Client: How does a binder cover a surface where glutamates and basic side chains sit beside aromatic and aliphatic patches? That is the problem at my site on a bacterial HicB family antitoxin, from a type II toxin-antitoxin system.

The target is: MIEYKGYMGVFEFDPERETFHGTVVNTNDVISFYGSSIKELRQEMRKSVEEYLAFCQEQGRSPEKPFSGKLILRTNPDLHRRVALEAARHRLSMNAYLQEVLEKAVAGG

My starting minibinder, 71 residues long, is: MSEEKEEKVLKTIKELREIAEKLFKEGRISQSFYIEAKFGLRYVESKGGKTPGQLSILEYFKEKIMKAKNQ

Consultant: It has to match charges and cover nonpolar surface at once. Your binder's second helix makes most of the contacts, running from target Phe55 past Glu51 and Glu44 to Glu40, while its third helix meets target Arg17 and Tyr34. All structures and binding effects discussed here are computed predictions, and none is a laboratory measurement. Each design is compared with the incumbent, the best one so far.

Client: What does R42F do in the second helix?

Consultant: Its predicted effect is strongly negative. Binder Arg42 forms salt bridges with target Glu44 and Glu51, hydrogen-bonds to Ser48 and rests against Lys47. Phenylalanine offers neither charge nor a hydrogen-bond donor, which may be why no reliable binding arrangement emerges.

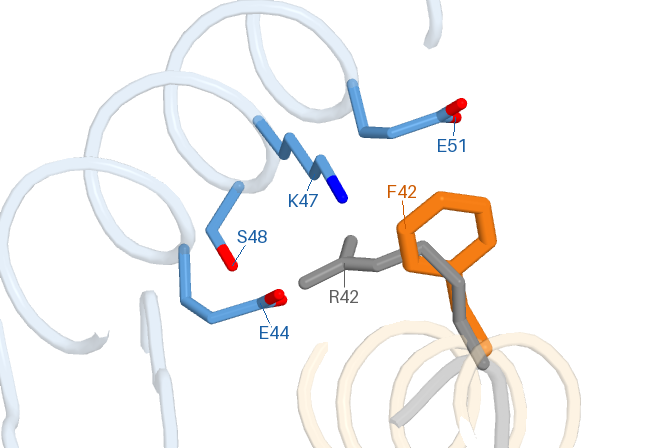
R42F near target Glu44, Lys47, Ser48 and Glu51, with the old side chain gray, the new one orange and target residues blue. Here and below, any dashes link polar atoms that lie close in one sampled model; the text counts only contacts that most of the models share.

Client: What about I35F+G53I?

Consultant: The predicted effect is negative. Binder Phe35 lies against target Tyr52 and Phe55, as isoleucine does, and Ile53 in the third helix adds packing with target Arg17 and Thr19. However, binder Gln31 and Ser56 lose packing, and binder Ser32 trades its hydrogen bond to target Val30 for simple contact. The added bulk may disturb the fit, though neither edit is isolated.

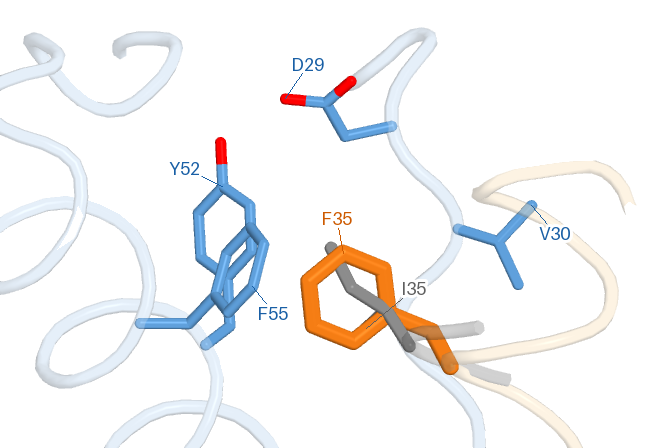
I35F with target Asp29, Val30, Tyr52 and Phe55.

Client: How does K38Q+F39E fare?

Consultant: This pair has a negative predicted effect. Binder Gln38 gives up lysine's salt bridge to target Glu51. Binder Phe39 sits between target strand residues Ile31 and Ser32 and helix residues Ser48, Glu51 and Tyr52. Glutamate there hydrogen-bonds to target Ser32 but brings negative charge near Glu51. Either edit could contribute.

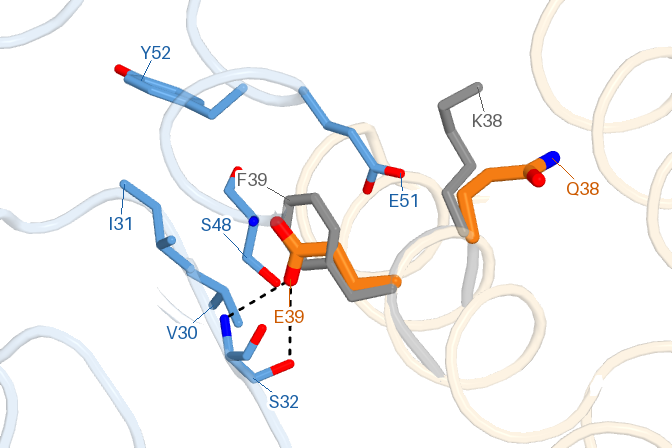
K38Q+F39E with target Ile31, Ser32, Ser48, Glu51 and Tyr52.

Client: And R42I?

Consultant: It has a large negative predicted effect, and the binder cannot be placed with confidence. Isoleucine is short, branched and nonpolar, so it presumably leaves target Glu44, Ser48 and Glu51 without the partner that arginine provides.

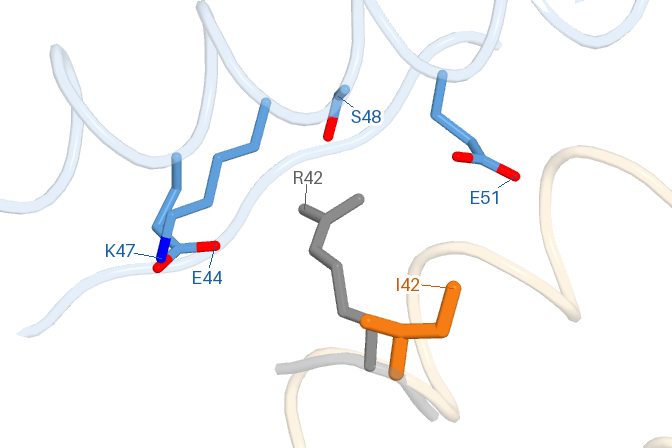
R42I with target Glu44, Lys47, Ser48 and Glu51.

Client: What happens with R42K?

Consultant: The predicted effect is again strongly negative. Binder Lys42 keeps the salt bridge to target Glu51 but loses Glu44, Ser48 and Lys47. Charge alone therefore seems insufficient. Arginine's broad guanidinium group can donate hydrogen bonds to well-separated partners, which lysine's compact amine struggles to span.

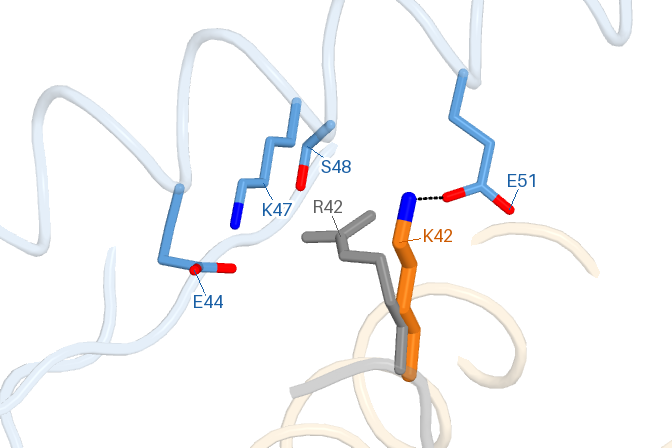
R42K with target Glu44, Lys47, Ser48 and Glu51.

Client: What does F24L+K47Y give?

Consultant: A positive predicted effect, so this design becomes the incumbent. Leu24, in the binder's first helix, keeps the contact with target Phe55. Binder Tyr47 replaces a salt bridge to target Glu40 with packing against that residue and a hydrogen bond to Glu44. Elsewhere, binder Gln31 and Ser32 lose hydrogen bonds to target Asp29 and Val30. Tyrosine's ring and hydroxyl may suit this acidic patch, but the credit belongs to the pair.

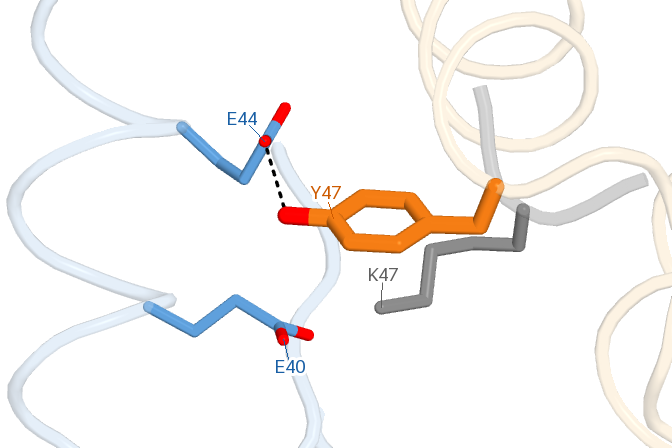
K47Y with target Glu40 and Glu44.

Client: On that incumbent, what does K38E do?

Consultant: Its effect is predicted to be negative. Binder Lys38 only grazes target Glu51 in the incumbent, whereas Glu38 presses against it, probably causing repulsion. Binder Leu24 and Gln31 also lose contact with target Phe55.

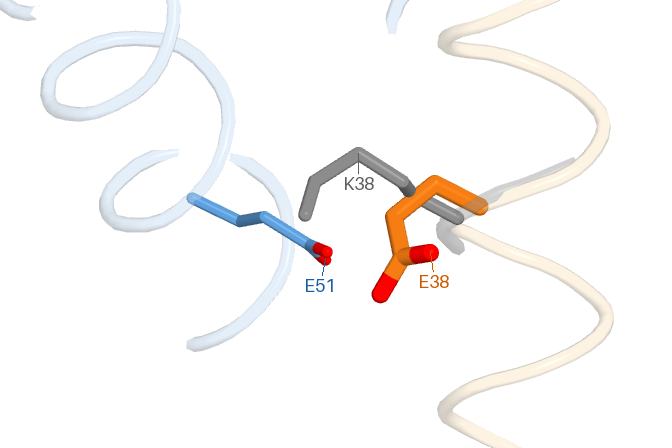
K38E with target Glu51.

Client: How about Q31M, early in the second helix?

Consultant: The predicted effect is negative. Binder Met31 touches target Phe55 just as glutamine does, but binder Leu24 loses contact with that ring. The more hydrophobic side chain finds no new partner and may unsettle the packing nearby.

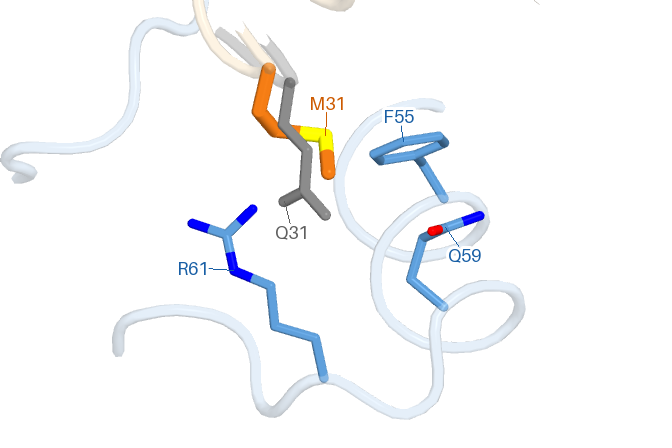
Q31M with target Phe55, Gln59 and Arg61.

Client: What comes of F39Y+S46Y?

Consultant: A strongly negative predicted effect, with no dependable model of the complex. In the incumbent, binder Phe39 nestles against target Ile31, Ser32, Ser48 and Glu51, while binder Ser46 hardly reaches target Lys47. Both edits add bulk, so crowding is plausible, but there are no new contacts to locate the cause.

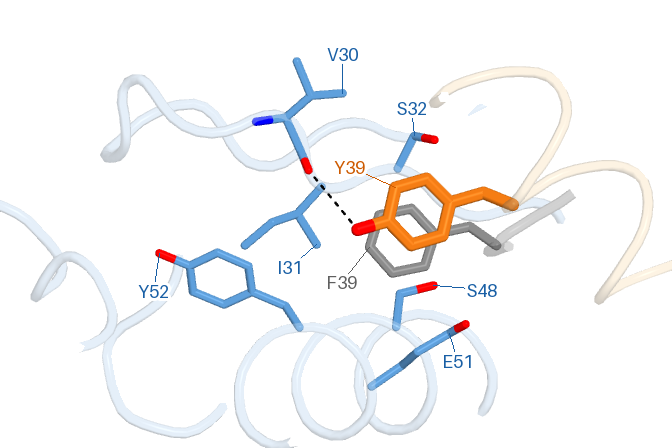
F39Y with target Ile31, Ser32, Ser48, Glu51 and Tyr52.

Client: And if the edit is R42Y?

Consultant: The predicted effect is negative by a wide margin, and the binder's position becomes uncertain. Tyrosine can hydrogen-bond, but its neutral hydroxyl apparently cannot replace arginine's salt bridges to target Glu44 and Glu51.

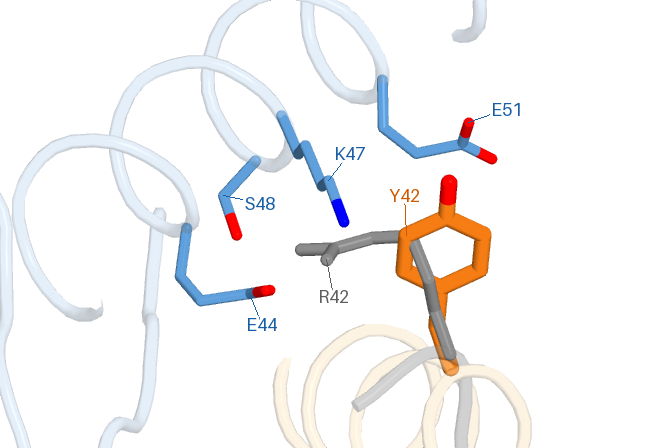
R42Y with target Glu44, Lys47, Ser48 and Glu51.

Client: What does I57Q do in the third helix?

Consultant: It has a large negative predicted effect. Binder Ile57 lies against target Arg17 and Tyr34, and with glutamine no convincing complex emerges. The aromatic ring and the hydrocarbon stem of that arginine probably favor a nonpolar neighbor over an amide.

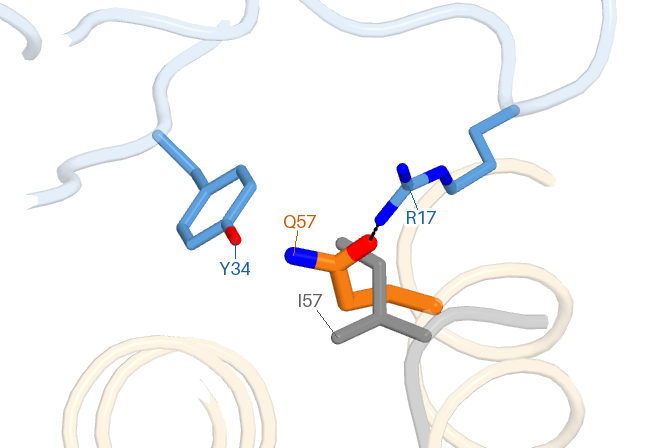
I57Q with target Arg17 and Tyr34.

Client: How does F39N compare?

Consultant: Its predicted effect is positive, and the edit joins F24L+K47Y in the incumbent. Binder Asn39 gives up the ring's contact with target Ile31 but still fits against Ser32 and Ser48, adding hydrogen bonds to the target's Ser32 backbone and Glu51. A small neutral amide seems to satisfy polar groups that phenylalanine merely covers.

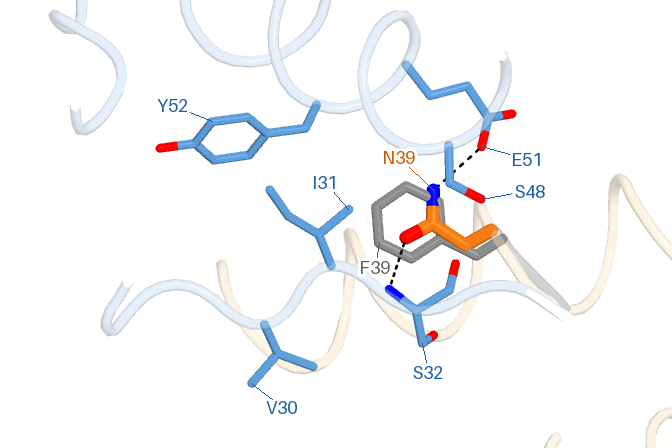
F39N with target Ile31, Ser32, Ser48, Glu51 and Tyr52.

Client: What about L24F+R42K?

Consultant: Together they have a strongly negative predicted effect. Binder Phe24 still meets target Phe55, while binder Lys42 keeps only target Glu51 among arginine's partners. Binder Ile35 and Asn39 also lose some contacts. Lysine is the likelier cause, given the result of R42K alone on the starting design.

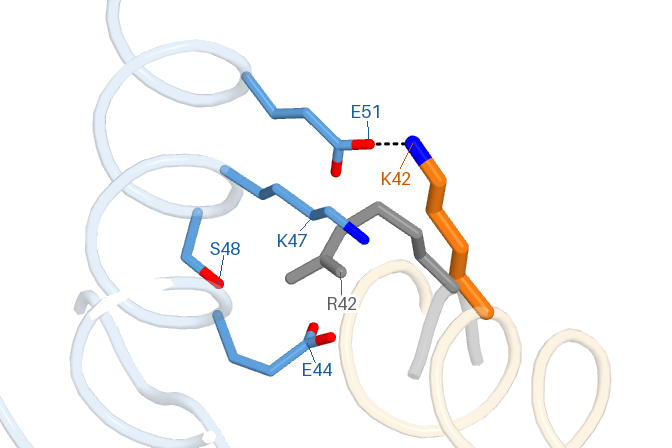
R42K with target Glu44, Lys47, Ser48 and Glu51.

Client: And N39E?

Consultant: Here the predicted effect is negative. Binder Glu39 still hydrogen-bonds to target Ser32, but a like-charge approach replaces asparagine's hydrogen bonds to target Glu51, and binder Ile35 loses target Tyr52. The position appears to accept a neutral amide more readily than a longer, acidic side chain.

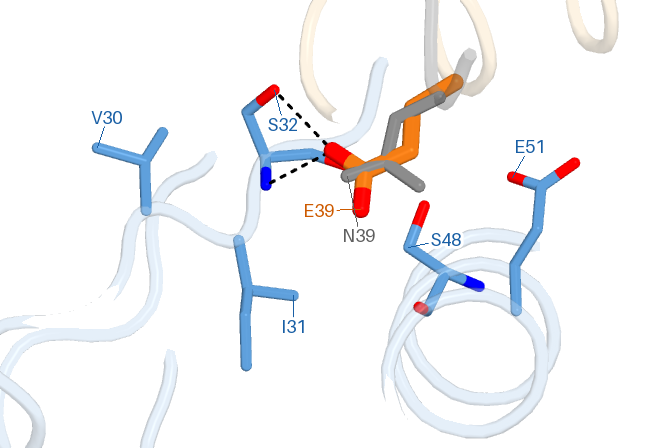
N39E with target Ile31, Ser32, Ser48 and Glu51.

Client: What is the prediction for R42L?

Consultant: A large negative effect. Binder Leu42 retains only the packing against target Lys47, and binder Ile35 and Asn39 lose some contacts. Binder Lys38 gains a salt bridge to target Glu51 and binder Ser46 a hydrogen bond to target Lys47, but these apparently cannot make up for arginine's polar network.

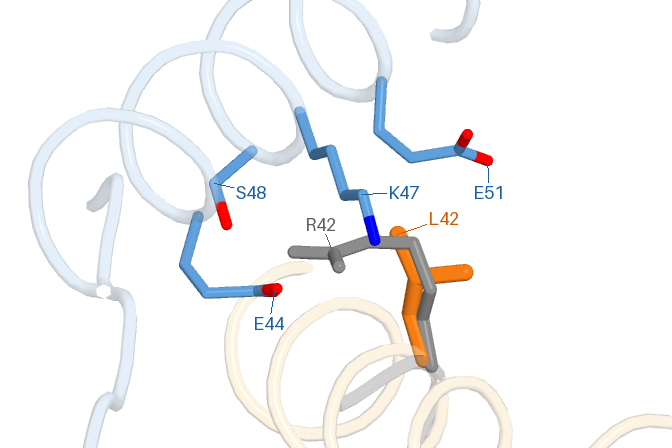
R42L with target Glu44, Lys47, Ser48 and Glu51.

Client: How does S32Y+Y43S turn out?

Consultant: The predicted effect is strongly negative, and no trustworthy placement results. In the incumbent, binder Ser32 just brushes target Val30, while binder Tyr43 covers target Tyr34, Gly35 and Glu44. Removing that ring could leave a gap, and adding one at position 32 could cause crowding, but this design cannot separate the two.

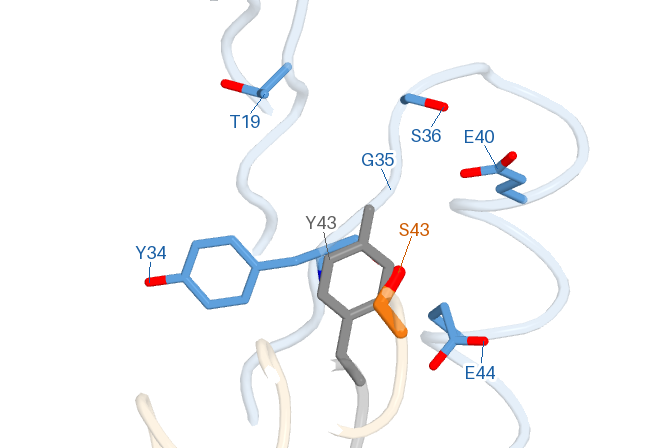
Y43S with target Tyr34, Gly35, Glu40 and Glu44.

Client: What does Y34M do in the binder's second helix?

Consultant: The predicted effect is positive, so it carries forward into the incumbent. Binder Met34 lies against target Phe55, as the tyrosine does. Binder Ile35 gains contact with target Asp29, binder Lys38 with target Phe55, and binder Asn39 a hydrogen bond to the target's Ser48 backbone, although binder Tyr47 loses target Glu40. Flexible methionine may let its neighbors settle more closely.

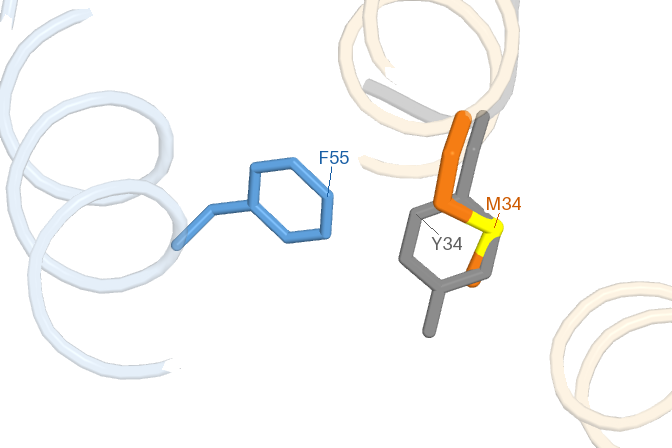
Y34M with target Phe55.

Client: And E36F?

Consultant: Its predicted effect is strongly negative. Binder Phe36 keeps glutamate's contact with target Val30 and adds target Ser32, while binder Tyr47 gains packing and a hydrogen bond with target Glu40. These contacts do not explain the result.

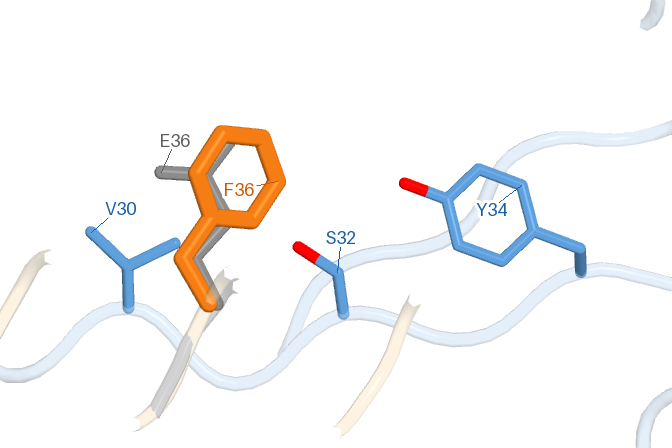
E36F with target Val30, Ser32 and Tyr34.

Client: Which design is best overall?

Consultant: The one carrying F24L+Y34M+N39 in place of the original residues, along with Tyr47, or in edit form F24L+Y34M+F39N+K47Y. Relative to the start, the predicted effect is strongly positive, and the interface is modelled with confidence.

Its sequence is: MSEEKEEKVLKTIKELREIAEKLLKEGRISQSFMIEAKNGLRYVESYGGKTPGQLSILEYFKEKIMKAKNQ

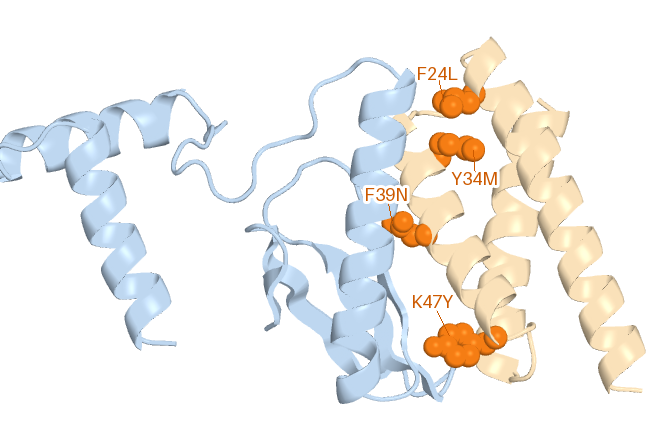
The whole final complex, with the target pale blue, the binder pale orange and side chains that differ from the start as orange spheres.

Client: So what does this target want from a binder?

Consultant: Most clearly, the predictions favor arginine at binder position 42, linking target Glu44, Ser48 and Glu51. Lysine, aliphatic and aromatic replacements all fall far short. Beside it they favor a small neutral amide, Asn39, hydrogen-bonding across the target's strand and helix.

Around that polar center they favor nonpolar packing, with binder Leu24, Met34 and Ile35 around target Phe55, and binder Ile57 against target Arg17 and Tyr34. Binder Tyr43 and Tyr47 supply a ring and a hydroxyl, respectively, at target Glu44. The evidence for positions 24, 35, 43 and 47 comes only from paired edits.

The predictions argue against acidic side chains at binder positions 38 and 39, near target Glu51, and against glutamine at 57. They also favor keeping binder Gln31 over methionine and Glu36 over phenylalanine, so avoid assuming that a more hydrophobic side chain or an added contact improves predicted binding.